# Swapping interface residues in a nanobody against a Bacteroides DUF4468 protein

A tryptophan stands out at this site, sitting on a beta strand in a surface otherwise rich in glutamates. The target is a DUF4468 domain-containing protein from Bacteroides, and the binder is a 126-residue nanobody.

Target: MKKILFLFLFAVTPLLAKAQFELTYHGFKNSVDASNFFEVSTPNASQEEIYNQVLTYFISRKKIGDEIQEYKNKDWITYSTESPQQIKRGLGDSYTLVYEITVQIEDGKVKIISPIIECYAYGAANNILYRLFVSPEVARGSEGSSSYLFKKDDEPSKKNRVADIEQIINTEVQKLADTLTNK

Starting nanobody: DVQLVESGGGLVQAGGSLRVSCAASGRFLSFYTMGWFRQAPGKEREFVAAISGSGGSTYYADSVKGRFTISRDSAKNTVYLQMNSLKPEDTAVYYCAAGRVRDVGDFRQPNDDTYWGQGTQVTVSS

Here is the predicted structure of the unmutated complex.
Amino acid sequence: MKKILFLFLFAVTPLLAKAQFELTYHGFKNSVDASNFFEVSTPNASQEEIYNQVLTYFISRKKIGDEIQEYKNKDWITYSTESPQQIKRGLGDSYTLVYEITVQIEDGKVKIISPIIECYAYGAANNILYRLFVSPEVARGSEGSSSYLFKKDDEPSKKNRVADIEQIINTEVQKLADTLTNK
Amino acid sequence: DVQLVESGGGLVQAGGSLRVSCAASGRFLSFYTMGWFRQAPGKEREFVAAISGSGGSTYYADSVKGRFTISRDSAKNTVYLQMNSLKPEDTAVYYCAAGRVRDVGDFRQPNDDTYWGQGTQVTVSS
Repeated sequence: MKKILFLFLFAVTPLLAKAQFELTYHGFKNSVDASNFFEVSTPNASQEEIYNQVLTYFISRKKIGDEIQEYKNKDWITYSTESPQQIKRGLGDSYTLVYEITVQIEDGKVKIISPIIECYAYGAANNILYRLFVSPEVARGSEGSSSYLFKKDDEPSKKNRVADIEQIINTEVQKLADTLTNK
Repeated sequence: DVQLVESGGGLVQAGGSLRVSCAASGRFLSFYTMGWFRQAPGKEREFVAAISGSGGSTYYADSVKGRFTISRDSAKNTVYLQMNSLKPEDTAVYYCAAGRVRDVGDFRQPNDDTYWGQGTQVTVSS
């Protein structure tokens, strides 16, 4: 009895070390199937109950200047915030990372939509705005101060930046998922 | 928070072209859908065009498809409306708008959280 239950739990529960999303030339994709979402099952919760859980979670994390966008059917919530962790740009300088998490809500499940990001910095001496985009496909800038995490395909120009951004975003996705599953 | 400043309006002959620009400032602007509405004298404000935060998705009113092109420079937080083959019925005040929507097409129906610019006059003479 207990051995059968433990085997079933291992077969259903994925390894915690596997990141939910991978950052690619095309933006964040589900690390397993390359889809644009990560699904969390909540089989005994209604859409309204899940909505209230997600909204409460985002409100509890909201800082001054953060944005929560609600939609009238209580099926979609978007949260935009600045990461407290910065992305190293050069010696003694860094990009500010901002990101947006969107959830789509139905009875019994939540889809965490592929997060979107923006990285920017102002030069200390010249106050010039520097942008770090995911790739030319995801966002385009006309200024010479723009840089890309991926210049072509999924071959990153800066592997450490990609890894740091992935860890920041997947940590936040996991915290949200844990709230929805009462972990 | 978000401020929108339109420029580039003016007087143009029918069949001519004009480009209007919208410079935006504020937080998280790259995540906003931005677009254009217009209002002719004595008429309701109507949707013209919208572009997603990434610039990858666009949506146009049927009356301007094939003539107007919306574009976005994400580094400058600026949205452009290139208006070609202008007609007298395109005469209006053109308003820049910014807001959050699920899909770019939903921008046709702005909500209470939508930010608006002051407008720029476009006049098309016959």

All structures and effects here come from computation, and none from experiment. Numbering runs sequentially along each chain, with no antibody scheme. Each mutant is compared with the parent sequence, meaning the best design so far.

## F28G and V101P

The binder's Phe28, in CDR1, rests against target Asp66, Glu67, Ser80, Thr81 and Val98, while Val101, in CDR3, only grazes target Tyr71. The F28G/V101P variant probably binds the target far worse.

No reliable binding mode emerges. Glycine removes a broad packing surface and proline restricts the backbone, so either could be responsible.

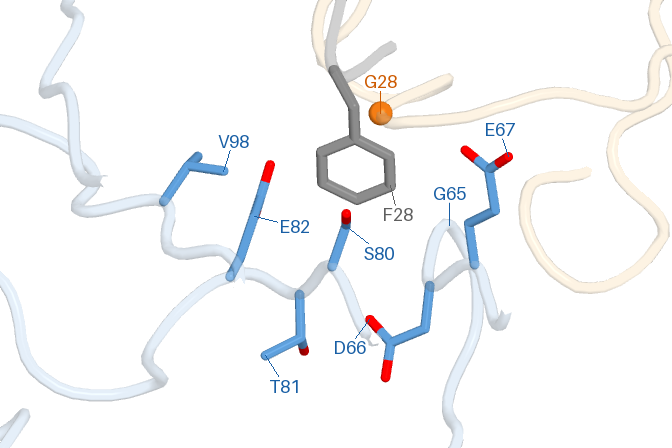
F28G near target Asp66, Glu67 and Val98, with the old side chain gray, the new one orange and target residues blue. The close-ups each come from a single predicted structure, whose polar contacts are dashed; the text goes by what most predictions agree on, which may be fewer bonds.

## R27K and R102A

Arg27 in CDR1 packs against target Gly65, hydrogen-bonds to its backbone and forms a salt bridge with Glu82. Arg102 in CDR3 pairs with target Asp75 and leans on Trp76. The R27K/R102A change is predicted to hurt binding.

Lys27 keeps the salt bridge but loses Gly65, perhaps because an amine cannot span as many partners as a guanidinium group. Ala102 still touches Trp76 but cannot pair with Asp75. Either loss may contribute.

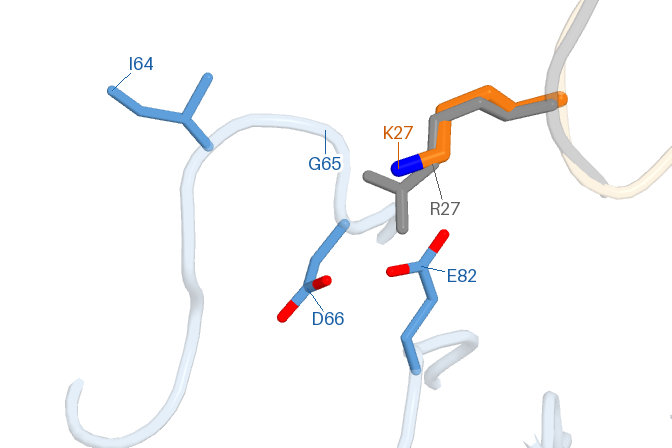
R27K beside target Gly65 and Glu82.

## F28N and S54R

Phe28 covers the target's patch around Val98, and Ser54 in CDR2 skims the target loop from Val138 to Arg140. With these swaps, affinity will probably fall sharply.

The model cannot place this mutant confidently. Asparagine is a small, polar substitute for a phenyl ring, and Arg54 might also be repelled by target Arg140.

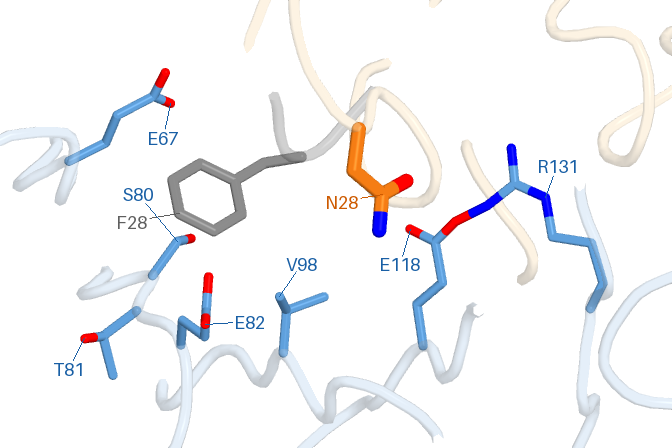
F28N, laid onto the parent's pose, near target Glu67, Ser80 and Val98.

## F31W and D113G

Phe31 in CDR1 lies across two target strands, touching Val98 to Glu100 and Ile116 to Glu118. Asp113 in CDR3 just brushes target Gln69. With F31W and D113G in place, predicted engagement is much poorer than the parent's.

The complex becomes uncertain. An indole may fit this spot poorly, or glycine may loosen CDR3.

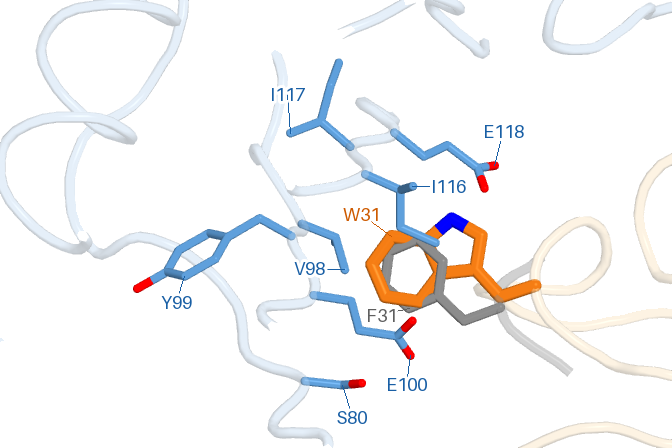
F31W among target Val98, Glu100, Ile116 and Glu118.

## F31M and R100Y

Phe31 packs by target Val98 and Ile116. The binder's Arg100, in CDR3, forms salt bridges with target Glu67 and Glu100, hydrogen-bonds to Ser80 and contacts Gln69. When introduced into this binder, F31M and R100Y severely impair predicted binding.

No convincing pose remains. Methionine lacks the flat ring, and tyrosine brings no charge to the two glutamates.

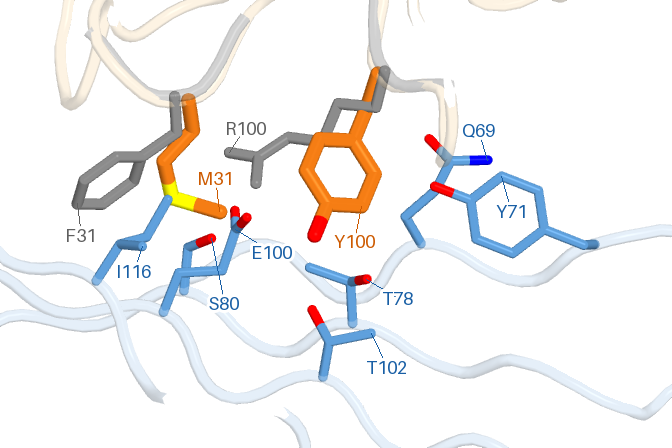
F31M and R100Y, laid onto the parent's pose, near target Ser80, Glu100 and Ile116.

## F31L and R100K

These swaps replace the binder's ring on target Ile116 and its arginine between target Glu67 and Glu100. The F31L/R100K variant probably binds far more weakly.

Docking is unreliable even though hydrophobicity and charge are conserved. That suggests shape matters at one or both positions.

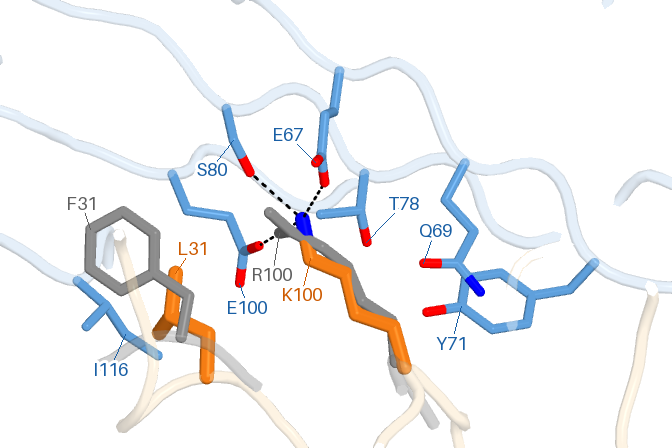
F31L and R100K with target Glu67, Glu100 and Ile116.

## F28L and Y32V

Phe28 packs against target Glu67 and its neighbors, and Tyr32, also in CDR1, hydrogen-bonds to that same glutamate. The F28L/Y32V change is expected to hurt binding badly.

There is no trustworthy pose to inspect. Losing two aromatic rings may leave CDR1 a poor fit for the surface.

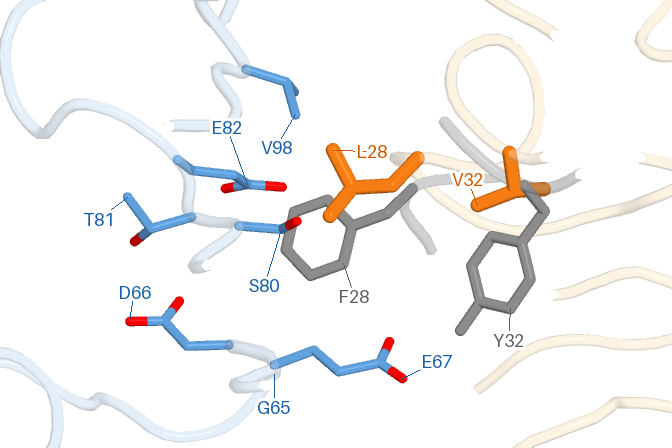
F28L and Y32V near target Glu67, Ser80 and Val98.

## V101W and D113Y

The binder's Val101 and Asp113 make only glancing contact with target Tyr71 and Gln69, respectively. With both made aromatic, affinity will probably decrease.

Neither ring finds a stable partner. Binder Ser54 picks up target Ala139, but Arg102 loses its salt bridge to target Asp75. The added bulk may be shifting CDR3 without adding useful packing.

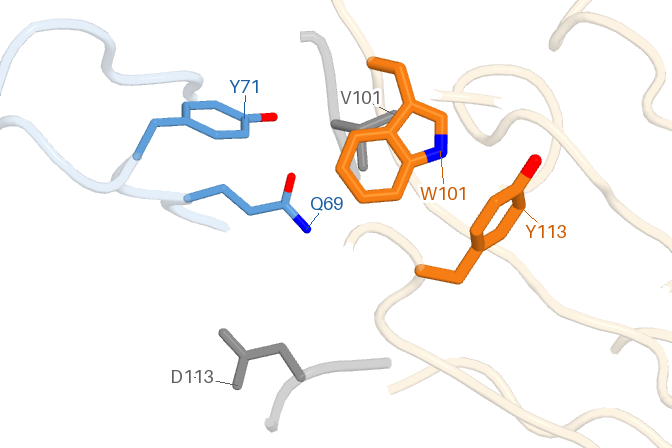
V101W and D113Y beside target Gln69 and Tyr71.

## R100G and V101I

Binder Arg100 links target Glu67, Ser80 and Glu100, while Val101 hardly reaches target Tyr71. With R100G and V101I in place, the target is predicted to be engaged far worse than by the parent sequence.

The mutant has no well-defined placement. Deleting the arginine side chain seems a likelier cause than adding one carbon next door.

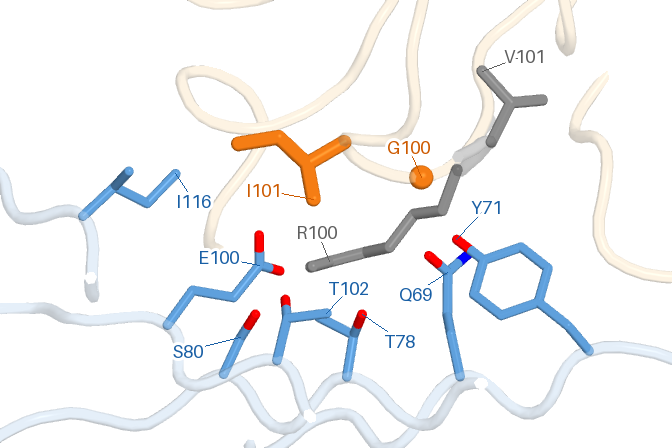
R100G and V101I near target Tyr71, Ser80 and Glu100.

## S30F and R100L

Ser30 in CDR1 hydrogen-bonds to target Glu118, and Arg100 pairs with the target's Glu67 and Glu100. Introducing S30F and R100L greatly weakens modelled binding.

The binding mode is unresolved. Both swaps put nonpolar groups where carboxylates had polar partners, which is plausibly costly.

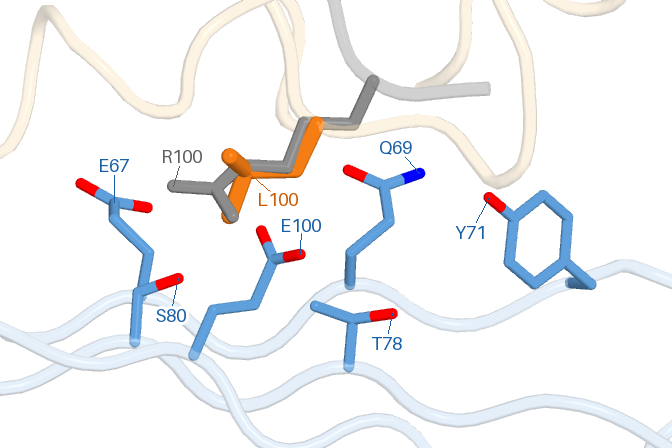
R100L near target Glu67, Ser80 and Glu100.

## R27T and F31Y

Binder Arg27 holds target Gly65 and Glu82, and Phe31 sits on the strands carrying target Val98 and Ile116. The R27T/F31Y variant is likely to bind much worse.

No dependable complex is predicted. Threonine is short and uncharged, and tyrosine's hydroxyl may be hard to accommodate.

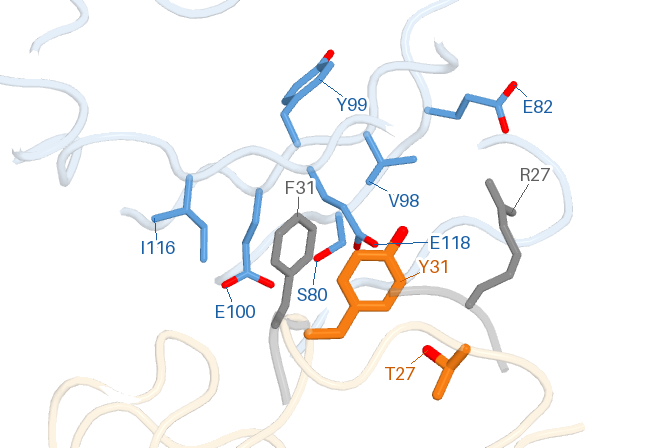
R27T and F31Y, laid onto the parent's pose, near target Glu82, Val98 and Ile116.

## S54E and R102V

Binder Ser54 lightly touches the target's Val138 loop, and Arg102 contacts target Asp75 and Trp76. The S54E/R102V change helps predicted binding, so this mutant becomes the parent sequence.

Glu54 packs against target Ile116 and Val138, and Val102 against Tyr71 and Trp76. Binder Gly55 gains a backbone hydrogen bond with Val138, and Ser30 now packs on Glu118. Valine reaches both aromatics where alanine touched only one, so better packing may offset the lost salt bridge. Credit cannot be divided between the two swaps.

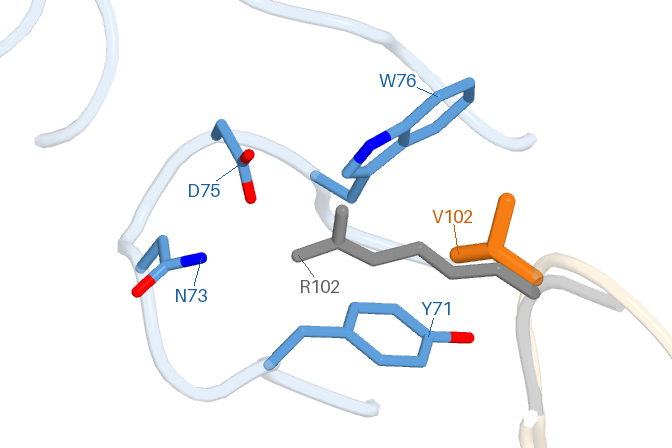
R102V beside target Tyr71, Asp75 and Trp76.

## F28M and E54R

Binder Phe28 still covers target Ser80 and Val98, and Glu54 now lies on target Ile116 and Val138. With F28M and E54R, affinity will probably drop steeply.

The pose is no longer credible. Methionine may not reproduce the ring's packing, and the charge reversal near target Arg140 could add to the damage.

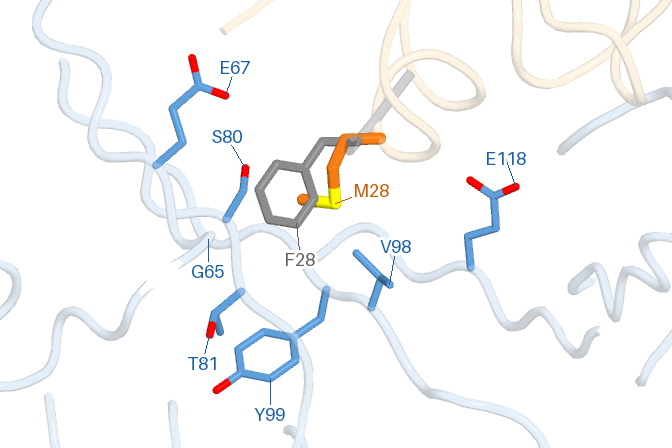
F28M near target Glu67, Ser80 and Val98.

## Y32F and N111L

Binder Tyr32 hydrogen-bonds to target Glu67, and Asn111 in CDR3 makes slight contact with target Gln69. With Y32F and N111L in place, predicted engagement is better than the parent's, and both swaps carry forward.

Leu111 packs against target Gln69, Tyr71 and Lys72, while Phe32 merely grazes Glu67. Binder Arg100 adds contact with target Thr78, and Ala75 loses one with target Gly141. Leucine's new packing is the likelier benefit, although it is never tested alone.

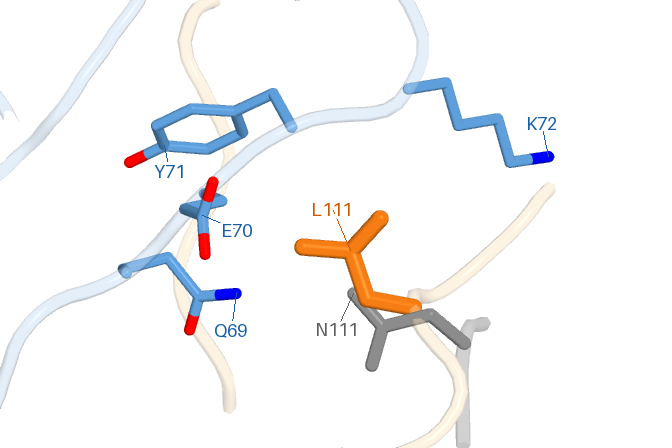
N111L beside target Gln69, Tyr71 and Lys72.

## F31R and R100K

Binder Phe31 rests on target Val98 and Ile116, and Arg100 keeps both salt bridges along with its Gln69, Thr78 and Ser80 contacts. When introduced, F31R and R100K are predicted to impair binding heavily.

No confident arrangement is found. Extra positive charge near the glutamates apparently cannot replace the original ring and guanidinium group.

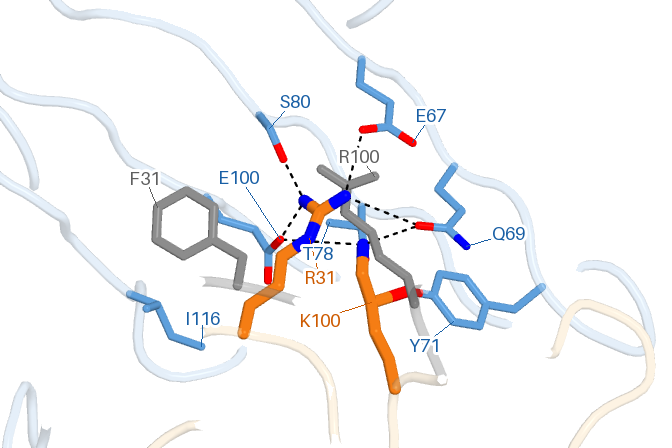
F31R and R100K with target Glu67, Glu100 and Ile116.

## What this target wants

The best design carries Y32F, S54E, R102V and N111L. It has a confidently modelled interface and is predicted to bind far better than the start.

Final nanobody: DVQLVESGGGLVQAGGSLRVSCAASGRFLSFFTMGWFRQAPGKEREFVAAISGEGGSTYYADSVKGRFTISRDSAKNTVYLQMNSLKPEDTAVYYCAAGRVVDVGDFRQPLDDTYWGQGTQVTVSS

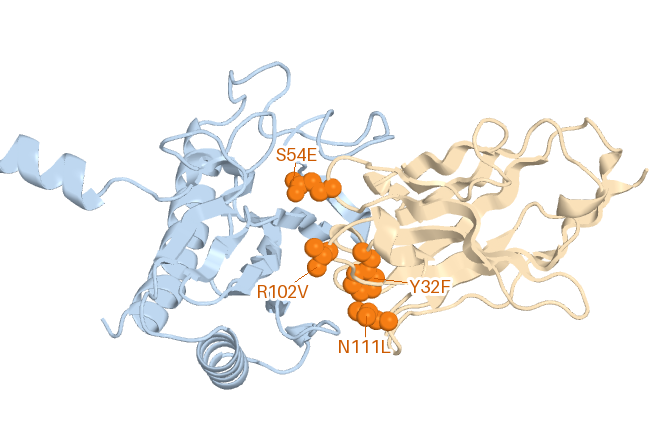
The final complex, with the target pale blue, the binder pale orange and side chains that differ from the start as orange spheres.

The predictions favor phenylalanine at binder positions 28 and 31, on the target's strands around Val98, and arginine at 100, between target Glu67 and Glu100. Every mutant altering one of these loses its confident pose, though each also carries a second swap. Arg27 and Ser30 look worth keeping for target Glu82 and Glu118. The framework contributes too, with Ser74 and Ala75 contacting target Arg131 and Phe133, and Lys76 pairing with Glu143.

The predicted gains come with added packing at the edges: aliphatic side chains at 102 and 111 around target Tyr71 and Trp76, and glutamate at 54 against Ile116 and Val138. Position 32 can do without its hydroxyl in this context. The models argue against paired bulky aromatics at 101 and 113, and against assuming that a conservative swap in the core is safe.